Engineer: The target is a DNA-binding response regulator from Chloroflexota, and the sequence shown may be only one domain of it.
Target sequence: MSAKILIVEDDESMARILQINLADTGYEVILTHDGQTGLRKFDEIKPDVVMLDIVLPDMTGHDVCRRIRHKSNVPILMMSATAITEEDIAEGLDIGADEYMLKPLGNIELAARLKALMRRTTMEQDARRTIINYEDDYMSIDISSRRVYIEGREVRLTPTEFSLLTVFVQNEGQVLSFGEILEKVWGPEYDNEHHYPRIYVSHLRRKIEPDYKNPTYIHNEYGVGYRFVSNIGGGVR
Starting binder, 79 residues: DDDDDESEEEREKRLEEEILLLGYKYMEKGNDKEVAAPLKANNNDDDDSYEGQRRRQKKNNKIIKEFFIQQAEKAKAEQ

Predicted complex (target, then binder):
């Protein structure tokens, strides 16, 4: 009945504190303390969310994340005890992580972010939409199946990346400010994460633009935000 | 007096967890998260090897736990 969280954290005291506080919010929490045990438990319990320390005793958290992504789109929240740069976040997105949080993880903020992260992954499975929401000669987006095709080949997007792309396509031609993007994609819980739109747009461009250095879909509106422009004859309108 | 088979090590671990939890809860009542400076100083370790990263993580986890203990002491002092 409760949503299941798998935590991979080598410090037993820190893991226990997280377990107690998340259980008080209604989650079932399973603790593991190294990468190999975390991967085995992942297969056994099929968690709804994975919380994963970047540095583990036997392998990196990035290695664990990569191996989970080979077989699952489960939301993955990375935890770090060190400062997180924009470059660190971009590297994690290449591997498949959905979010990074800096320790110590405040219980109220963590619960809100877990809820928002799960919200991004569970939307619209009940929508009976077989119609592709956007199509041109280069890109095709099917919202109901959550699939994106570039030149006929499927491109794998994380739940957050897909949500970001969807927000852009649904607001074609409109300049969206950094704050509007943050609220529409992540939610009001993230109102202080001003760097997320830039980092995630950069990563999304690498997956969908013909040349991410010279984007033709997602344009900068310097100092303001971004704007999505459909290709000639594109099928949003 | 007590019938529990709890070892001395298990008792010390349980007491540590209680103190850490108290400090964590006190912090949530709107107290500042003032651990950033010590963590930033520790991040300047030159050793980029995996062993160096593990040392930094262990030290940073210790700093965070010491912060929670200090918060727990503040909470008790307000009683």
């Amino acid at each position: 009945m409760s949503a299941k969280i798998l935590i991979v954290e080598d410090d037993e005291s820190m893991a226990r504190i997280l377990q107690i506080n998340l259980a008080d919010t209604g989650y079932e929490v399973i603790l593991t303390h190294d990468g190999q045990t975390g991967l085995r438990k992942f297969d056994e319990i099929k968690p709804d969310v994975v919380m994963l320390d970047i540095v583990l005793p036997d392998m990196t958290g990035h290695d664990v994340c990569r191996r989970i992504r080979h077989k699952s789109n489960v939301p993955i929240l990375m935890m770090s005890a060190t400062a997180i740069t924009e470059e660190d976040i971009a590297e994690g997105l290449d591997i498949g992580a959905d979010e990074y949080m800096l320790k110590p993880l405040g219980n109220i903020e963590l619960a809100a972010r877990l809820k928002a992260l799960m919200r991004r992954t569970t939307m619209e499975q009940d929508a009976r939409r077989t119609i592709i929401n956007y199509e041109d000669d280069y890109m095709s987006i099917d919202i109901s199946s959550r699939r994106v095709y570039i030149e006929g080949r499927e491109v794998r997007l994380t739940p957050t990346e897909f949500s970001l792309l969807t927000v852009f396509v649904q607001n074609e031609g409109q300049v969206l400010s950094f704050g509007e993007i943050l609220e529409k994609v992540w939610g009001p819980e993230y109102d202080n994460e001003h760097h997320y739109p830039r980092i995630y747009v950069s990563h999304l461009r690498r997956k969908i633009e013909p040349d991410y250095k010279n984007p033709t879909y997602i344009h900068n509106e310097y100092g303001v935000g971004y704007r999505f422009v459909s290709n000639i004859g594109g099928g949003v309108r | 007096d007590d019938d529990d088979d709890e070892s001395e090590e298990e008792r010390e671990k349980r007491l540590e967890e209680e103190i850490l939890l108290l400090g964590y809860k006190y912090m949530e009542k709107g107290n500042d998260k003032e651990v950033a400076a010590p963590l930033k100083a520790n991040n300047n370790d030159d050793d980029d090897s995996y062993e160096g990263q593990r040392r930094r993580q262990k030290k940073n986890n210790k700093i965070i736990k010491e912060f929670f203990i200090q918060q727990a002491e503040k909470a008790k002092a307000e009683q």

Analyst: Structures and outcomes alike are computed, not measured: every verdict on binding here is a prediction resting on a score of a modelled interface.

Engineer: The first variant is a single swap, lysine 25 to leucine, in the binder's helix 1. Lys25 forms a salt bridge with the target's Asp24. If it isn't too much trouble, could you let me know whether losing that charge is likely to hurt the interaction?

Analyst: No, the interaction probably stays about the same, so the starting design remains the current lead. Leu25 only grazes the target's Asn21, and the binder's Leu21 loses its contact with Ile20. A salt bridge at the exposed rim often adds little, because both charges give up water to form it; that would fit this result.

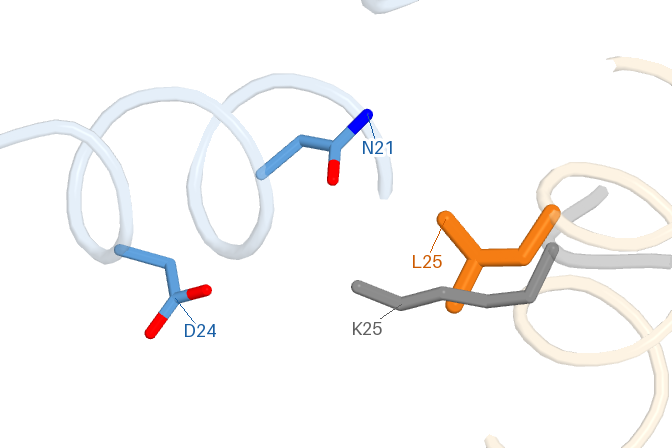
Lysine 25 to leucine, with the old side chain in gray, the new one in orange and the target's Asn21 and Asp24 in blue. Each close-up shows one of several predicted models, with close polar atoms joined by dashes; some don't hold up in repeat predictions, and the text doesn't count them.

Engineer: Now three swaps together: leucine 20 to threonine and tyrosine 24 to aspartate in helix 1, and glutamine 57 to asparagine in helix 3. Leu20 sits against the target's Ile17. Tyr24 lies against Ile17, Asn21 and Asn107, and its side chain hydrogen-bonds the backbone of Leu105 and Asn107. Gln57 bonds with Asp53 and the backbone of Val55. Should I expect a boost in binding?

Analyst: No, expect a steep decline; the current lead stays. The model no longer places this binder with any confidence, so there are no new contacts to read. The likely reason is that helix 1 gives up two greasy side chains facing Ile17, one of them for a negative charge. The three swaps came together, so the blame can't be divided.

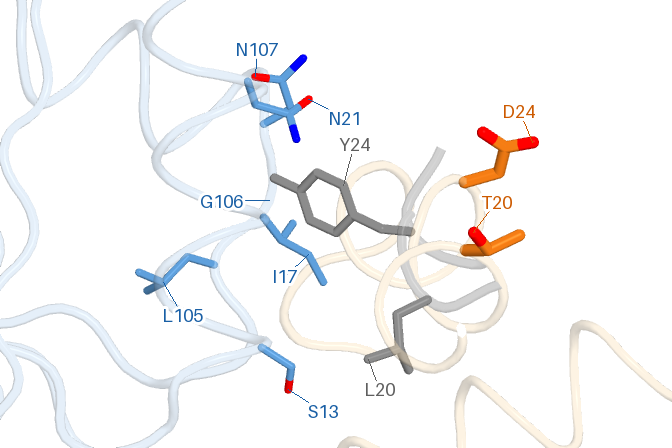
Tyrosine 24 to aspartate and leucine 20 to threonine, shown with the target's Ser13, Ile17, Asn21, Leu105, Gly106 and Asn107.

Engineer: Another triple: valine 35 to proline in helix 2, with tyrosine 50 to tryptophan and arginine 54 to leucine in helix 3. Val35 rests on the target's Pro104. Tyr50 touches Val55 and Thr60 and hydrogen-bonds the backbone of Leu56 and Met59. Arg54 pairs with Asp10 and lies along Val55 and Pro57. What does this do to the binder's affinity for the target?

Analyst: Nothing meaningful, by prediction; affinity holds about steady and the current lead is unchanged. Pro35 still rests on Pro104, Trp50 spreads over Val55, Leu56, Met59 and Thr60, and Leu54 keeps Val55 and Pro57 but loses Asp10. Added nonpolar surface may offset the lost polar bonds, though a bundle of three can also hide opposing effects.

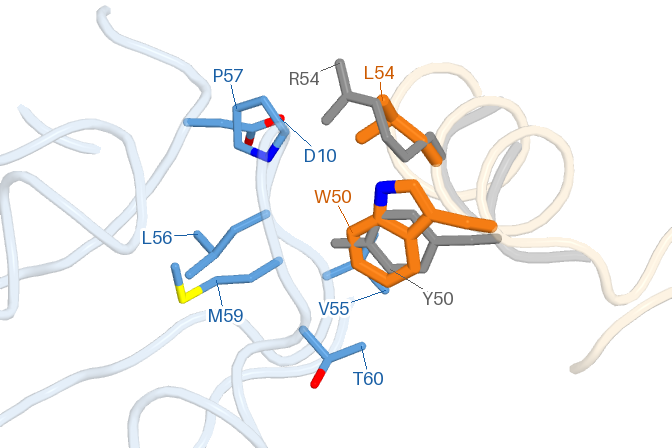
Tyrosine 50 to tryptophan and arginine 54 to leucine, shown with the target's Asp10, Val55, Leu56, Pro57, Met59 and Thr60.

Engineer: Take tyrosine 50 alone, then, and swap it to leucine. That removes both the ring over Val55 and Thr60 and the hydrogen bonds to the backbone of Leu56 and Met59. Is it likely to hurt the interaction with the target?

Analyst: No, the predicted interaction stays about the same, and the current lead stands. Leu50 just brushes the target's Thr60. Arg54 gains a hydrogen bond to the backbone of Pro57, while Glu28, far off in a loop, loses its contacts with Asn107 and Ile108. The new Arg54 bond may compensate in part, but the contacts don't fully explain why so large a local loss costs so little.

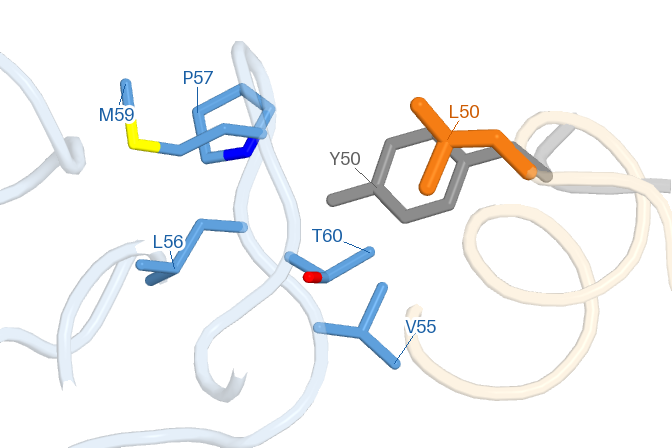
Tyrosine 50 to leucine, shown with the target's Val55, Leu56, Pro57, Met59 and Thr60.

Engineer: The next variant combines leucine 21 to tryptophan and lysine 25 to glycine in helix 1 with asparagine 43 to alanine in helix 2. Leu21 touches the target's Ile20, Lys25 pairs with Asp24, and Asn43 sits against Thr82. Should I expect this to boost binding?

Analyst: No, a decline is predicted, so the current lead is kept. Trp21 still meets Ile20, but Gly25 and Ala43 make no steady contact with the target. Two trimmed side chains leave less to hold on with, and glycine also tends to loosen a helix. Which swap matters most isn't separable here, although losing the Lys25 charge alone looked close to neutral.

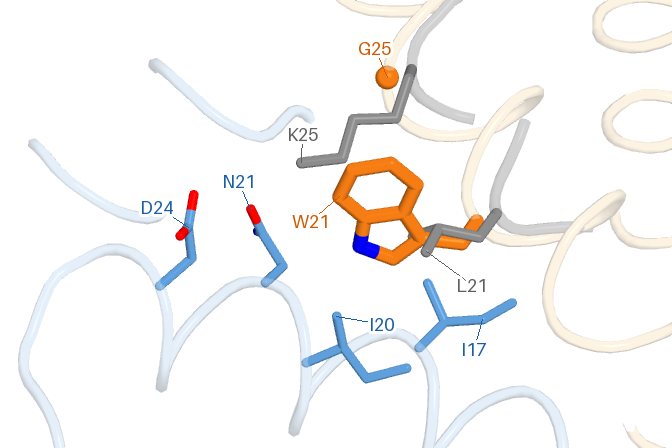
Leucine 21 to tryptophan and lysine 25 to glycine, shown with the target's Ile17, Ile20, Asn21 and Asp24.

Engineer: One swap in helix 3: phenylalanine 68 to tyrosine. Phe68 lies against the target's Ile17 and Pro104. What does the added hydroxyl do to affinity?

Analyst: It raises it, according to the prediction, and this variant becomes the current lead. Tyr68 keeps Ile17 and Pro104 and adds a hydrogen bond to the backbone of Leu105. Elsewhere, Leu21 reaches Ile17 and Tyr24 reaches Leu18, though Tyr24 gives up its own backbone bonds to Leu105 and Asn107. The likely gain is a polar bond won without sacrificing the aromatic ring's nonpolar contact.

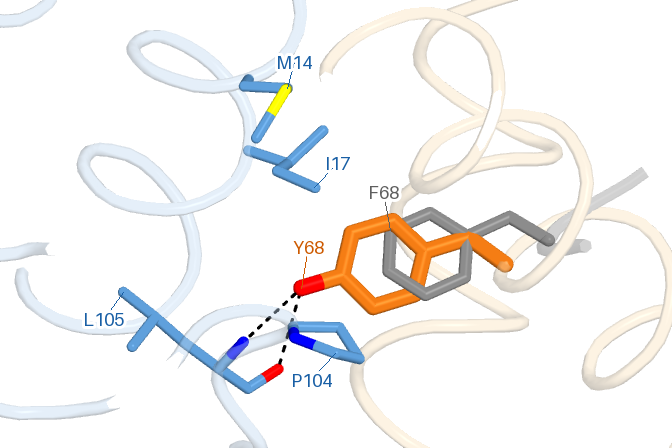
Phenylalanine 68 to tyrosine, shown with the target's Met14, Ile17, Pro104 and Leu105.

Engineer: On that new lead, glutamate 17 to lysine, in helix 1. Glu17 forms a salt bridge with the target's Arg16 and lies against it. Could you tell me whether reversing the charge is likely to hurt the interaction?

Analyst: Yes, it likely hurts it, and the current lead stays put. Lys17 now sits close to Arg16, positive beside positive. Repulsion in place of attraction is the straightforward inference, and as this is a single swap, the predicted loss belongs to it.

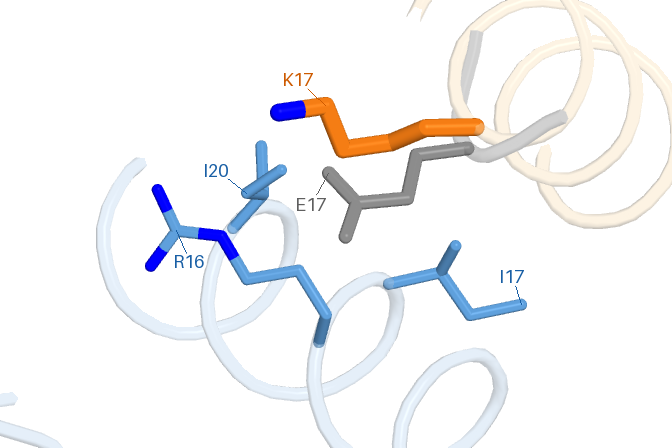
Glutamate 17 to lysine, shown with the target's Arg16, Ile17 and Ile20.

Engineer: Next, glutamate 16 to glutamine and glutamate 17 to aspartate in helix 1, plus isoleucine 64 to glutamine in helix 3. Glu16 only skims the target's Ser13, Glu17 holds Arg16, and Ile64 covers Lys103 and Pro104. Should I expect a boost?

Analyst: No, expect a predicted decline; the current lead is retained. Asp17 keeps the salt bridge with Arg16, Gln16 has no steady contact, and Gln64 still touches Lys103 but leaves Pro104. Asp32 also lets go of Pro104. Swapping a greasy side chain for a polar one beside a proline is a plausible cause, but the three swaps aren't tested apart.

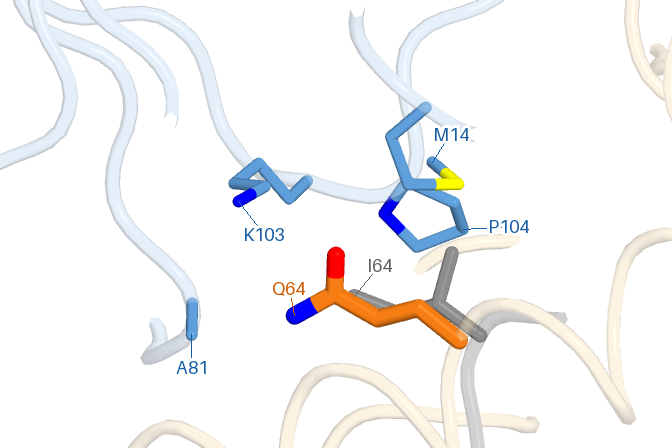
Isoleucine 64 to glutamine, shown with the target's Met14, Ala81, Lys103 and Pro104.

Engineer: Three more together: glutamate 17 to leucine in helix 1, methionine 27 to tyrosine in the loop after it, and alanine 36 to arginine in helix 2. Glu17 has its salt bridge with the target's Arg16, Met27 touches Pro104 and Gly106, and Ala36 makes no steady contact. What happens to affinity?

Analyst: The prediction is that it rises, and this variant takes over as the current lead. Leu17 spreads over Ser13, Arg16, Ile17 and Ile20. Tyr27 covers Pro104, Leu105 and Gly106, and Arg36 meets Leu102 and hydrogen-bonds the backbone of Lys103. Lys29 also picks up a salt bridge with Glu109. More nonpolar contact near the isoleucines probably contributes, but the gain belongs to the set, not to any one swap.

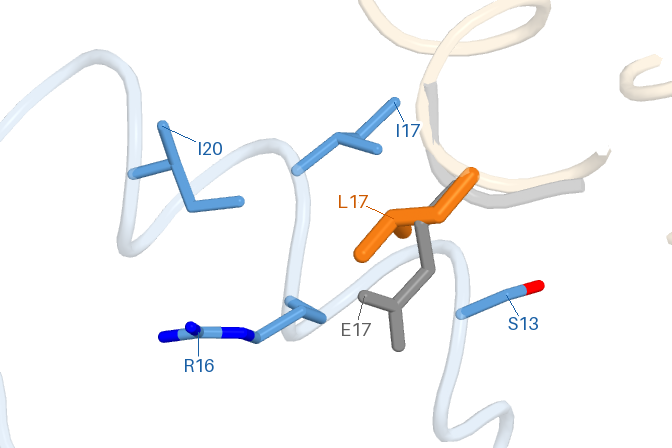
Glutamate 17 to leucine, shown with the target's Ser13, Arg16, Ile17 and Ile20.

Engineer: From there, leucine 39 to lysine in helix 2. Leu39 has only faint contact with the target's Ala81 and Lys103. Is the swap likely to hurt the interaction?

Analyst: Yes, it is predicted to hurt it, so the current lead holds. Lys39 has no steady contact with the target, and Arg36, one turn back on the same helix, loses both Leu102 and the backbone of Lys103. Those losses fit the decline, though the contacts don't show how Lys39 would cause them.

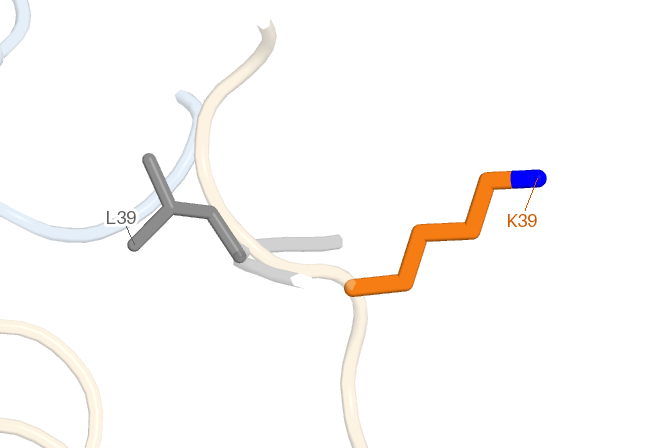
Leucine 39 to lysine, with the old binder laid onto the new pose and no target residue close enough to be drawn.

Engineer: Now arginine 54 to lysine in helix 3, which preserves the positive charge. Arg54 pairs with the target's Asp10 and lies on Val55, Leu56 and Pro57. Should I expect stronger binding?

Analyst: No, expect almost no change in the prediction; the current lead remains. Lys54 hydrogen-bonds the backbone of Pro57 and touches that residue, but the Asp10 salt bridge is gone. As at Lys25, a salt bridge near the surface appears to be worth little on balance.

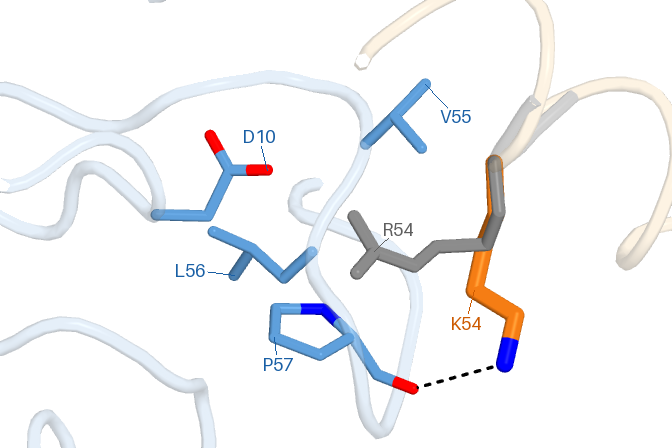
Arginine 54 to lysine, shown with the target's Asp10, Val55, Leu56 and Pro57.

Engineer: Leucine 17 back to glutamate and lysine 25 to leucine, both in helix 1, with aspartate 32 to isoleucine in helix 2. Leu17 covers the target's Ser13, Arg16, Ile17 and Ile20, Lys25 grazes Asn21, Asp24 and Asn107, and Asp32 grazes Pro104. What does the set do to affinity?

Analyst: It lowers it, by prediction, and the current lead is kept. Glu17 recovers its salt bridge with Arg16 but loses Ser13 and both isoleucines. Leu25 settles on Asn107 and Ile32 on Pro104. The new greasy contacts evidently don't make up the difference; giving up Leu17's broad nonpolar contact is the likeliest cause, though not an isolated one.

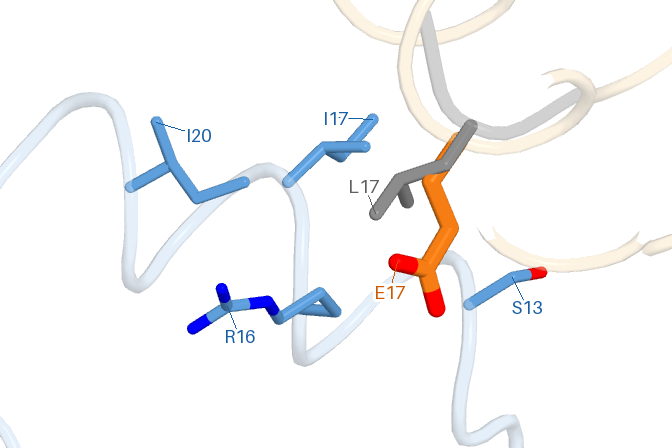
Leucine 17 to glutamate, shown with the target's Ser13, Arg16, Ile17 and Ile20.

Engineer: Asparagine 61 to serine, in helix 3. Asn61 sits against the target's Asp11. Is trimming it likely to hurt the interaction?

Analyst: No, the interaction probably stays about the same, and the current lead does too. Ser61 still touches Asp11, while Tyr50 trades its bond to the backbone of Met59 for bonds to the backbone of Pro57 and Asp58. One small polar side chain replaces another, which would explain the small effect.

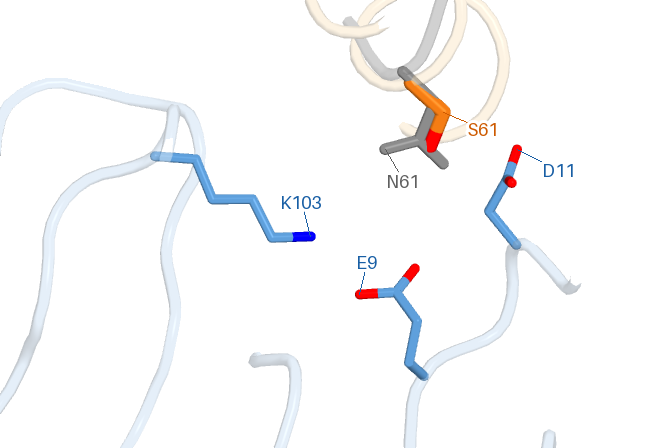
Asparagine 61 to serine, shown with the target's Glu9, Asp11 and Lys103.

Engineer: Tyrosine 24 to lysine in helix 1, with glutamine 53 and asparagine 60 both to tryptophan in helix 3. Tyr24 now nestles among the target's Ile17, Leu18, Asn21, Leu105, Gly106 and Asn107. Gln53 skims Val55, and Asn60 touches Ala81. Should I expect a boost from the two added rings?

Analyst: No, a large decline is predicted, and the current lead is untouched. Lys24 keeps Ile17 and hydrogen-bonds Asn107 and the backbone of Leu105, but its other contacts go. Trp53 rests on Val55, and Trp60 reaches Ala81, Lys103 and Pro104. The whole pose shifts, and Tyr27 loses Pro104, Leu105 and Gly106. Bulky rings may force that shift while the lost Tyr24 ring weakens helix 1, but the shares can't be told apart.

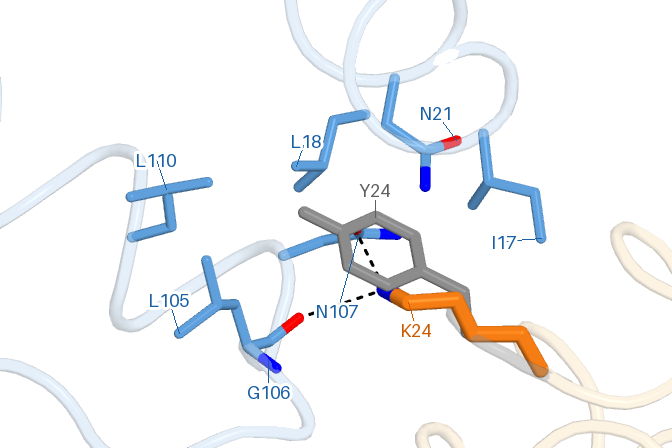
Tyrosine 24 to lysine, shown with the target's Ile17, Leu18, Asn21, Leu105, Gly106, Asn107 and Leu110.

Engineer: Lysine 29 to tyrosine, in the loop between helices 1 and 2. Lys29 pairs with the target's Glu109 and hydrogen-bonds Asn192, but it also sits near the positive Arg113. What does that do to affinity?

Analyst: Nothing meaningful is predicted; affinity holds roughly steady, and so does the current lead. Tyr29 lies against Met101, Pro104, Leu105 and Glu109 and hydrogen-bonds the backbone of Leu102. Aromatic contact seems to stand in for the lost charge pairing.

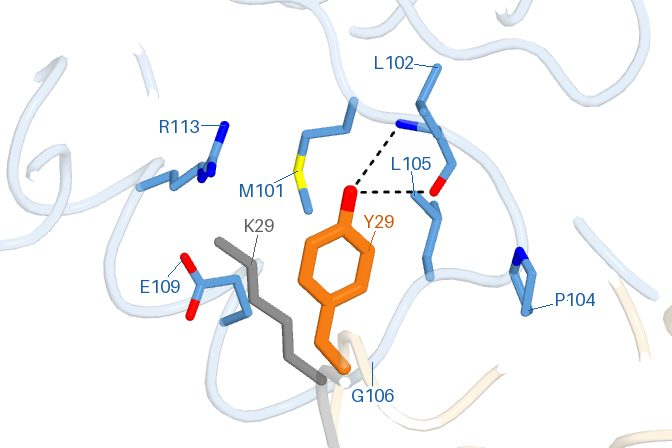
Lysine 29 to tyrosine, shown with the target's Met101, Leu102, Pro104, Leu105, Gly106, Glu109 and Arg113.

Engineer: And glutamine 57 to leucine, in helix 3? Gln57 hydrogen-bonds the target's Asp53 and touches Val55. Is losing that bond likely to hurt?

Analyst: No, the predicted interaction stays about the same, and the current lead is not replaced. Leu57 touches Asp10, Val55 and Pro57, while Tyr50 loses its backbone bonds to Leu56 and Met59. Extra nonpolar contact probably balances the lost polar bonds.

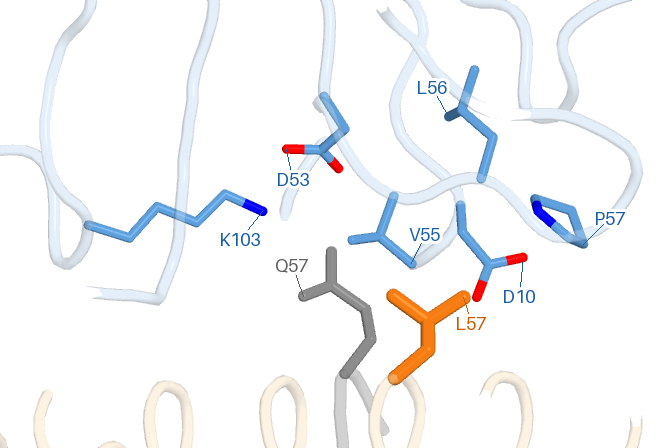
Glutamine 57 to leucine, shown with the target's Asp10, Asp53, Val55, Leu56, Pro57 and Lys103.

Engineer: Which design leads overall?

Analyst: The one carrying tyrosine 68, leucine 17, tyrosine 27 and arginine 36, predicted to bind far better than the start.
Best design: DDDDDESEEEREKRLELEILLLGYKYYEKGNDKEVRAPLKANNNDDDDSYEGQRRRQKKNNKIIKEFYIQQAEKAKAEQ

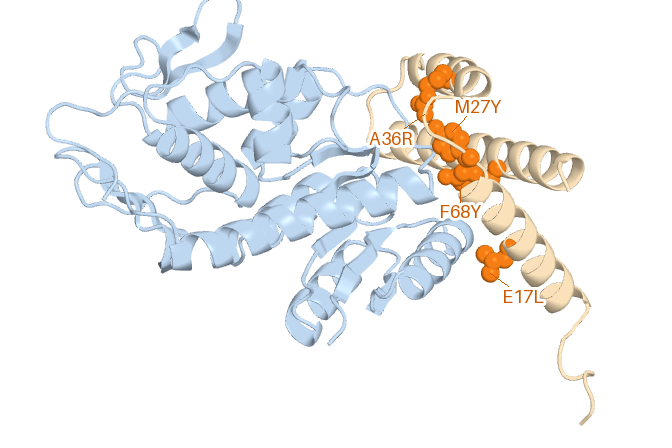
The whole final complex, with the target in pale blue, the binder in pale orange and the side chains that differ from the start as orange spheres.

Engineer: So what does this target want from a binder?

Analyst: The predictions favor a greasy helix 1 against the target's Ile17 and Ile20. Position 17 does best with leucine, though always tested alongside other swaps; glutamate is a workable second choice, and lysine is one to avoid beside Arg16. Position 24 looks like it needs its tyrosine, since both variants that lost it fell far, but each carried other swaps too.

Around Pro104 and Leu105, position 68 wants an aromatic ring with a hydroxyl, the clearest single gain. Tyrosine 27 and arginine 36 came in with leucine 17, so their separate worth is unknown. Isoleucine 64 is best left greasy, with the same caution, and leucine 39 should not become lysine, even though it hardly meets the target.

The stretch near Asp10 and Val55 to Thr60 is forgiving. Positions 50, 54 and 57 each tolerate the single swaps tried, and so do 61 beside Asp11 and 29 beside Glu109. The predictions advise against counting on one rim salt bridge for affinity, putting a positive charge next to Arg16, or crowding helix 3 with large rings while tyrosine 24 is removed.